Q: The target is Mucin-1, from Actinomycetes.

Target sequence: MRKIPTVFQRDPENRKRVLPSANPECQWVLDGEGVATRKYDGTCVLLDDEGTWWARREVRPGRERPPGYRPVMTDENTGKTMGWEPVDQSSYATCHVEAVARSSAWKPGTYELIGPKINGNPEGVEGHELVAHADAERFELPRDLDGLRTWILAHPRYEGVVWHHPDGRRAKLKHRDFI

Starting binder: DELREVAEELIEKYENGEIMDYDSDIQLMRQELIEFLRDEGVTDVDAFNAMTIEQLIALAKEYLQ

A: All structures and binding changes here are computed predictions, unconfirmed by measurement.

Q: The first mutant has lysine in place of binder Glu2 and Asp25, glutamate in place of Gln27 and glycine in place of Glu54. The originals respectively contact target Arg63, Lys3, Arg56 and, faintly, Arg176. Is it expected to keep, gain or lose binding?

A: It is expected to lose heavily, so the starting binder remains the incumbent. No reliable pose emerges; added lysines may repel this positively charged site.

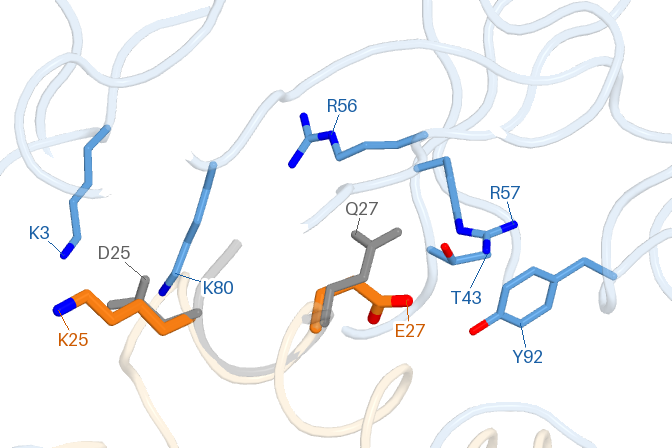
Mutations to Glu27 and Lys25 overlaid on the earlier pose, with old side chains gray, new ones orange, and target residues, including Lys3 and Arg56, blue. Dashes in these pictures mark polar contacts in a single prediction; some don't hold up in repeat predictions, and the text doesn't count them.

Q: Would you keep or drop serine in place of Asp1, alanine in place of Glu8, aspartate in place of Glu35 and glutamine in place of Glu40? Only Glu35 has steady contacts, salt bridges to target Arg57 and Arg63.

A: Keep them; predicted binding improves, making this the incumbent. Asp35 bridges only to Arg63, so contacts don't explain the gain.

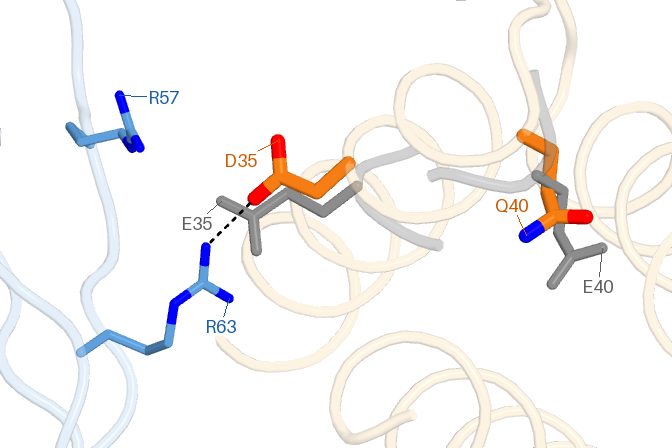
Mutations to Asp35 and Gln40, with target Arg57 and Arg63.

Q: Binder Ser24 hydrogen-bonds to target Lys80, while Leu28 rests against target Glu58, Arg60 and Lys80. How do aspartate in place of Ser24 and lysine in place of Leu28 alter the interaction?

A: The modelled interaction is diminished. Asp24 pairs with target Arg56, but Lys28 only grazes the surface, suggesting leucine's packing matters.

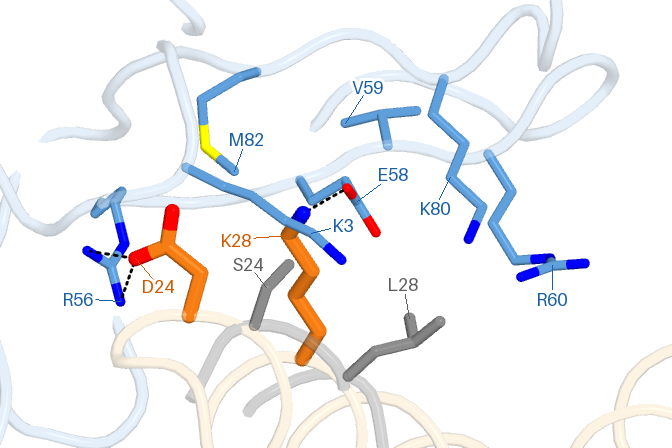
Mutations to Lys28 and Asp24, with target Arg56 and Glu58.

Q: What is expected from histidine in place of Tyr14, tyrosine in place of Asp21, proline in place of Tyr22 and phenylalanine in place of Leu28? Except for Leu28, the originals merely brush the target.

A: Binding is predicted to weaken. His14 engages target Lys16, Pro22 meets target Lys3, Phe28 keeps leucine's partners, and Tyr21 has none. No clear cause stands out.

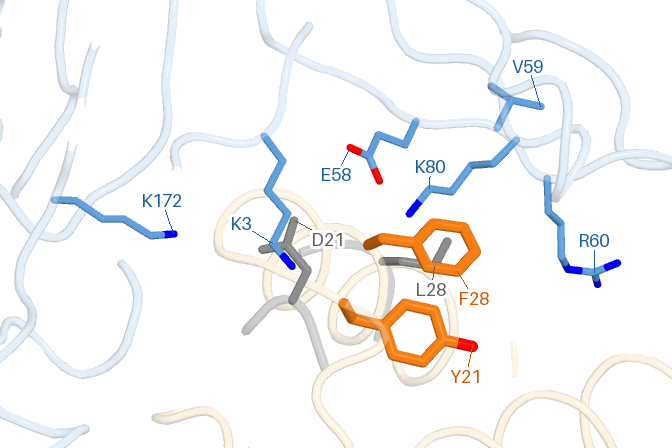
Mutations to Phe28 and Tyr21, with target Arg60 and Lys172.

Q: Would you keep histidine in place of Tyr14, which skims target Lys16 and Arg176, with methionine in place of Gln27, which lies against target Glu58?

A: Yes; predicted binding improves, giving a new incumbent. His14 gains packing and a backbone hydrogen bond with Lys16, while Met27 spans target Arg56 and Glu58, plausibly suiting their hydrocarbon stems. Either could be responsible.

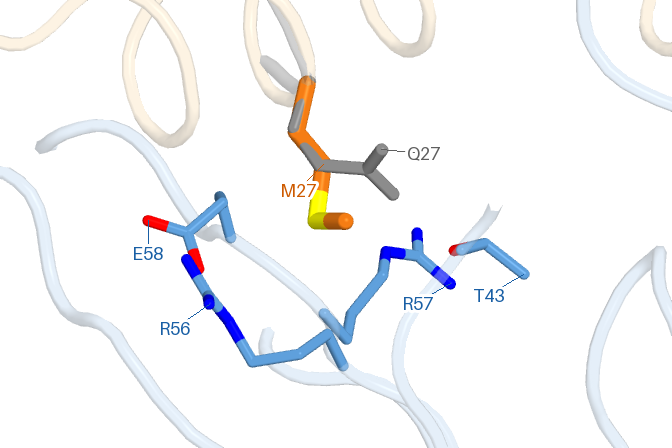
Methionine in place of Gln27, with target Arg56 and Glu58.

Q: State the effect of lysine in place of Leu3, methionine in place of His14, and phenylalanine in place of Leu28 and Gln31. Beyond the contacts described, Leu3 grazes target Arg60 and Arg63, and Gln31 hydrogen-bonds to target Glu58's backbone.

A: The computed interaction is greatly diminished. Lys3 makes no steady contact, and positions 14 and 28 lose packing. Phe31 meets target Arg57 but cannot supply glutamine's hydrogen bond, a probable cost.

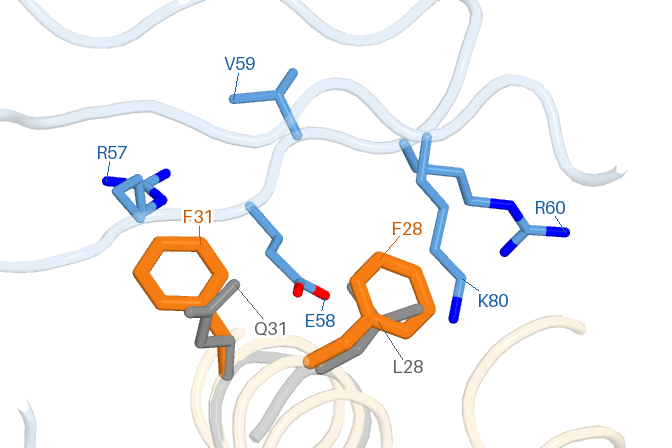
Mutations to Phe28 and Phe31, with target Arg57 and Glu58.

Q: Take tyrosine in place of His14, glutamine in place of Met27, histidine in place of Gln31 and glutamate in place of Asp35. The originals contact target Lys16, Arg56, Glu58 and Arg63. Is binding kept, gained or lost?

A: A loss is predicted. Tyr14, Gln27 and Glu35 retain partners, but His31 trades Glu58's backbone for target Arg57, perhaps a poor exchange.

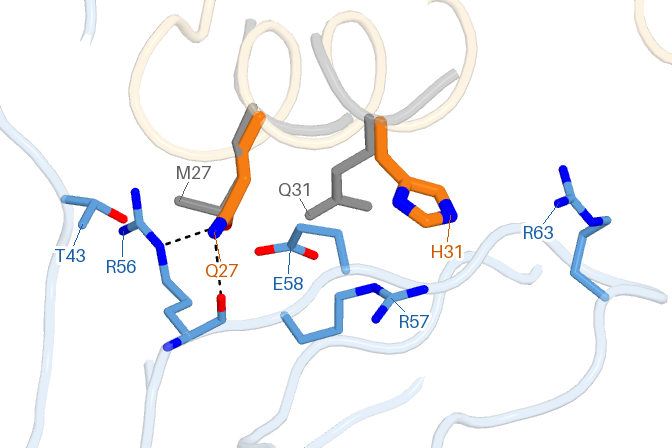
Mutations to Gln27 and His31, with target Arg56 and Arg57.

Q: Would you keep tyrosine in place of His14, glutamine in place of Met27, and aspartate in place of Met20 and Ser24? Met20 brushes target Arg10; Ser24 bonds to target Lys80.

A: Drop them; predicted binding suffers. Asp20 bridges to target Arg10 and Lys174, and Asp24 to target Arg56, but the pose shifts. Repulsion between Asp20 and target Asp177 may contribute.

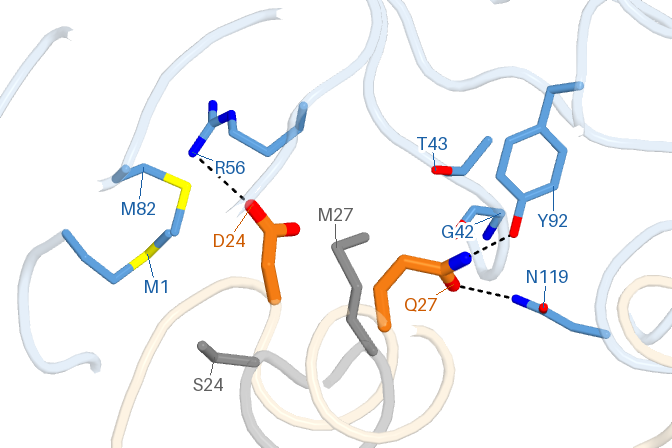
Mutations to Gln27 and Asp24, with target Arg56 and Tyr92.

Q: How does the interaction respond to lysine in place of Glu2, leucine in place of Met20, glutamate in place of Asp25 and proline in place of Glu32? The original acids pair with target Arg60, Arg63 and Lys80.

A: It is predicted to weaken sharply, leaving no dependable pose. Proline may disrupt the second helix while the arginines lose acidic partners.

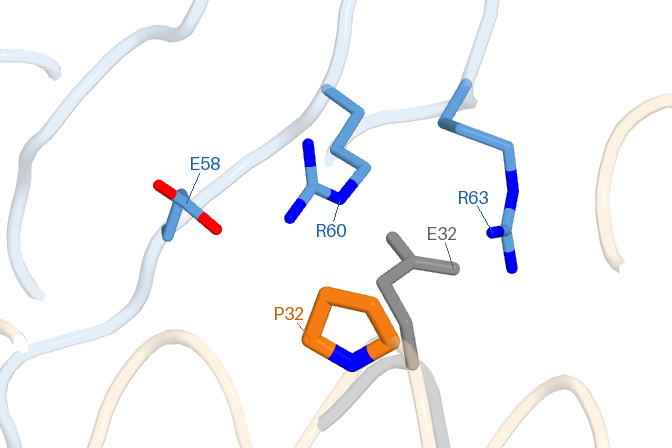
Proline in place of Glu32, with target Arg60 and Arg63.

Q: Should binding hold, rise or fall with tyrosine in place of His14 and phenylalanine in place of Met20, which touch target Lys16 and, lightly, Arg10?

A: It is expected to fall. Tyr14 retains Lys16, and Phe20 lies against target Arg10, Arg15 and Lys16, leaving the loss unexplained.

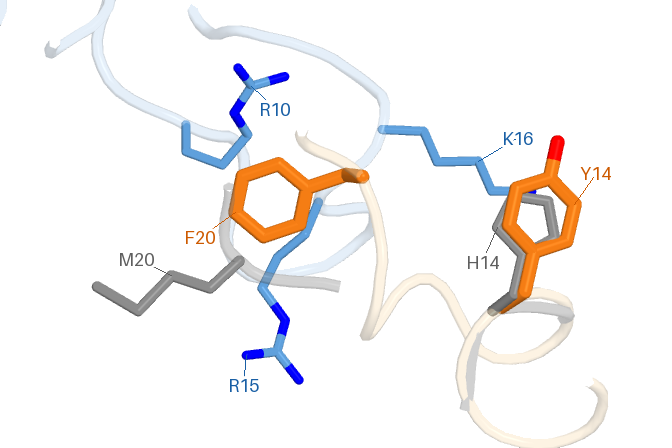
Mutations to Phe20 and Tyr14, with target Arg10 and Lys16, the old binder overlaid on the new pose.

Q: Would you keep phenylalanine in place of Glu2 and glutamate in place of Asp35? The originals bridge to target Arg60 and Arg63, respectively.

A: No; modelled binding suffers. Glu35 preserves its bridge, but Phe2 only skims Arg63, so the missing charge may matter.

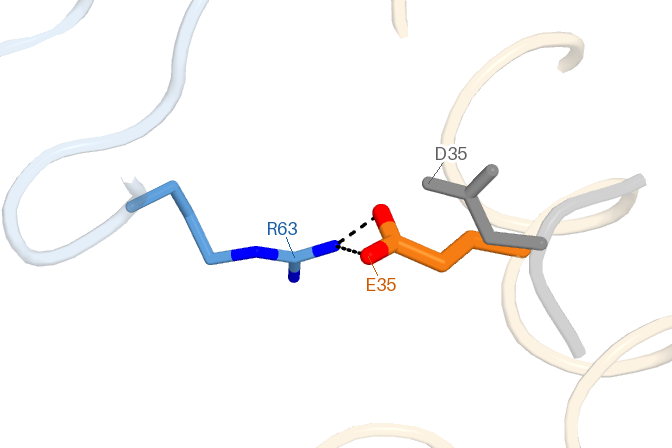
Glutamate in place of Asp35, with target Arg63.

Q: State the effect of tyrosine in place of Val6 and Glu32, arginine in place of Met27 and asparagine in place of Asp35. Together, the originals cover target Arg56, Glu58, Arg60 and Arg63.

A: The predicted interaction is greatly diminished, with no trustworthy pose. Removing two acids and adding arginine probably suits this basic patch poorly.

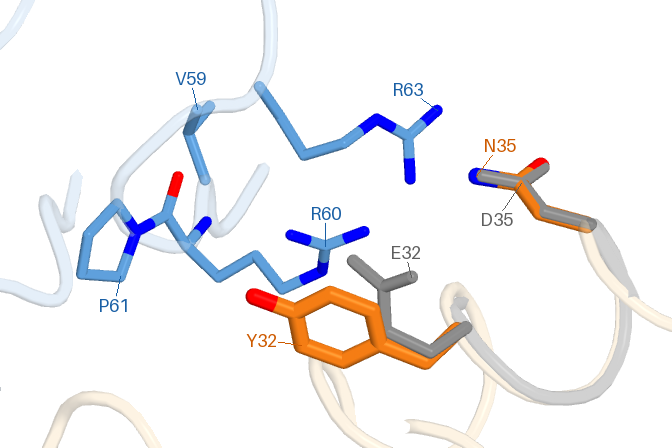
Mutations to Tyr32 and Asn35 overlaid on the earlier pose, with target Arg60 and Arg63.

Q: What is expected from serine in place of Val6, phenylalanine in place of Tyr22, leucine in place of Ser24 and glutamine in place of Glu54? Only Val6 and Ser24 have steady partners, target Arg60 and Lys80.

A: A large loss of binding is predicted. The pose is uncertain, but losing valine's packing or serine's hydroxyl could explain it.

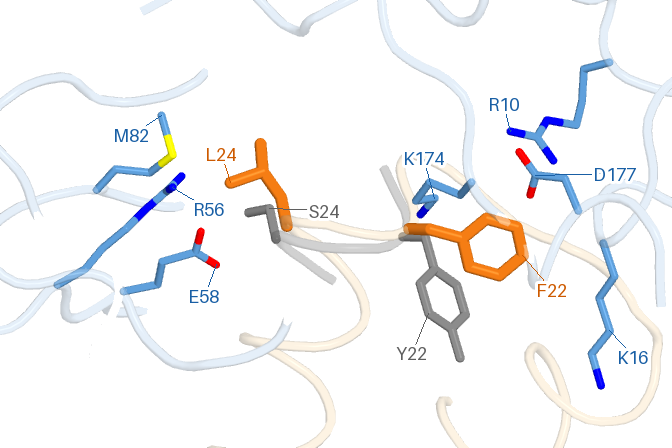
Mutations to Leu24 and Phe22, with target Glu58 and Lys174.

Q: Would you keep tyrosine in place of Asp21, which grazes target Lys172, and glutamine in place of Arg30, which hydrogen-bonds to target Asn119?

A: Either way; predicted binding hardly shifts, so the incumbent stays. Gln30 preserves the bond. Tyr21's contacts with target Arg10, Arg15 and Lys174 may offset a salt bridge lost by binder Asp23.

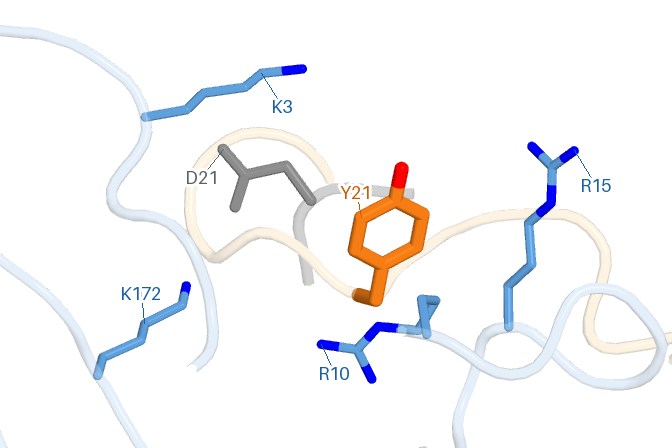
Tyrosine in place of Asp21, with target Arg10 and Arg15.

Q: How do tyrosine in place of His14, Glu18 and Ile19, and aspartate in place of Tyr22, alter the interaction? His14 holds target Lys16, Glu18 and Ile19 brush target Arg15, and Tyr22 lacks steady contacts.

A: The modelled interaction is enhanced, and this mutant becomes the incumbent. Tyr14 hydrogen-bonds to target Arg176, Tyr18 rests on target Arg15, and Tyr19 has no steady partner. Asp22 meets target Lys3 and bridges to target Lys80. Matching charges and aromatic packing may both help, though neither is isolated.

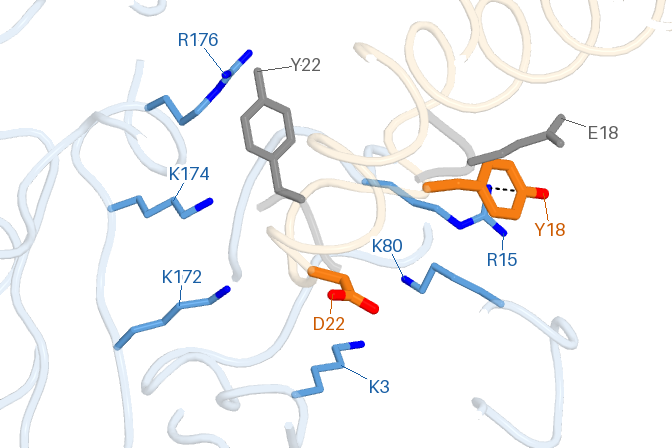
Mutations to Asp22 and Tyr18, with target Arg15 and Lys80.

Q: Consider aspartate in place of Val6, isoleucine in place of Met20, arginine in place of Ser24 and glutamine in place of Val45. On the target, Val6 contacts Arg60; Met20 now meets Arg10, Lys16 and Arg176; Ser24 bonds to Glu58 and Lys80; and Val45 skims Ser91. Is binding kept, gained or lost?

A: Much is expected to be lost. Asp6 gains salt bridges and Gln45 packs, but Ile20 disengages. Arg24 reaches target Met1, and its bulk and charge may unsettle the interface, where salt bridges vanish elsewhere.

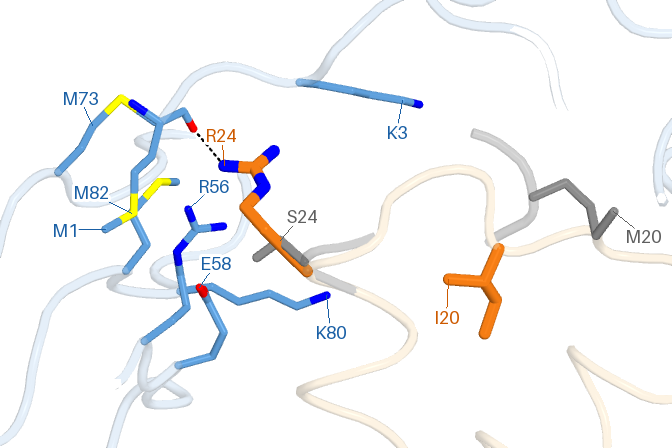
Mutations to Ile20 and Arg24, with target Met1 and Glu58.

Q: Would you keep aspartate in place of Tyr18, tyrosine in place of Asp22, glutamate in place of Asp35 and isoleucine in place of Val45? The originals' target partners include Arg15, Lys80, Arg63 and Ser91, respectively.

A: Drop them; predicted binding suffers. Glu35 and Ile45 change little. Tyr22 swaps to target Lys174 and Arg176, while positions 18 and 20 lose packing, which probably contributes.

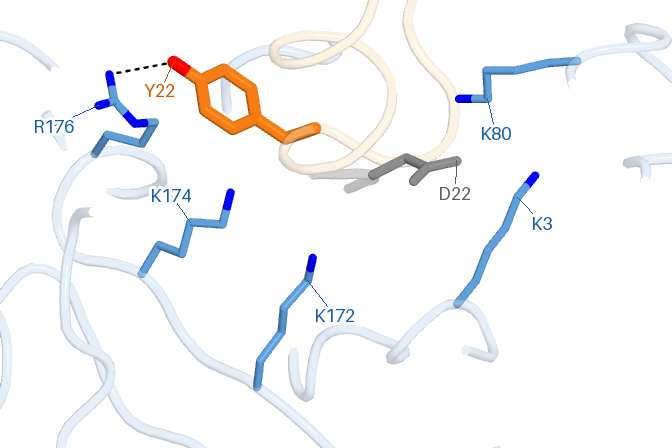
Tyrosine in place of Asp22, with target Lys80 and Arg176.

Q: State the effect of lysine in place of Met27 and phenylalanine in place of Leu28, which together cover target Arg56, Glu58, Arg60 and Lys80.

A: The computed interaction is diminished. Phe28 keeps leucine's partners and Lys27 hydrogen-bonds to target Thr43, but binder Asp22 loses its salt bridge. Positive charge beside Arg56 may also hurt.

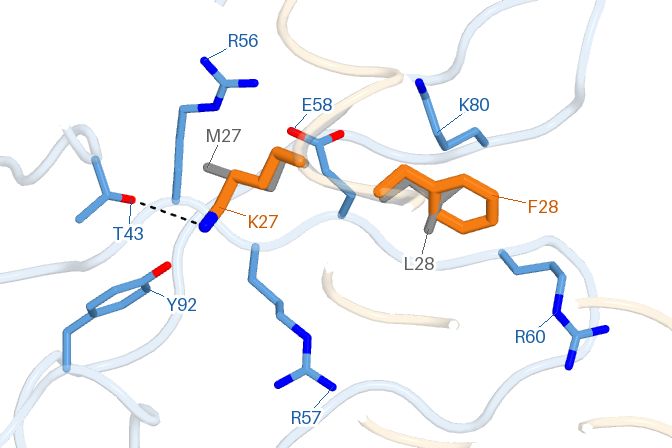
Mutations to Lys27 and Phe28, with target Thr43 and Arg56.

Q: Which design comes out best?

A: The incumbent that introduces Asp22, predicted to bind far better than the start. It carries Ser1, Ala8, Tyr18, Tyr19, Asp22, Met27, Asp35 and Gln40.

Final binder: SELREVAAELIEKYENGYYMDDDSDIMLMRQELIDFLRDQGVTDVDAFNAMTIEQLIALAKEYLQ

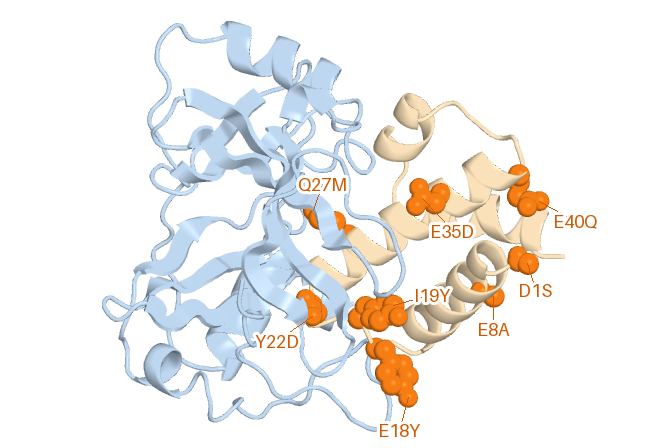
The final complex, target pale blue and binder pale orange, with side chains differing from the start as orange spheres.

Q: What does this target want from a binder?

A: The predictions favor acids facing its lysines and arginines, at binder positions 2, 22, 23, 25, 32 and 35, with aspartate apparently preferable at 35. They favor packing from Val6, Tyr18, Met20, Met27 and Leu28, and hydrogen bonds from a small Ser24 and from Gln31. Binder Asn49 and Ala50, never mutated, hold the target's backbone around Asn119.

Because mutations come in groups, individual preferences remain inferences. The predictions discourage positive charge at binder positions 2, 24, 25, 27 and 28, rings at 28 and 31, and proline at 32. They also warn against chasing new contacts at the expense of existing ones.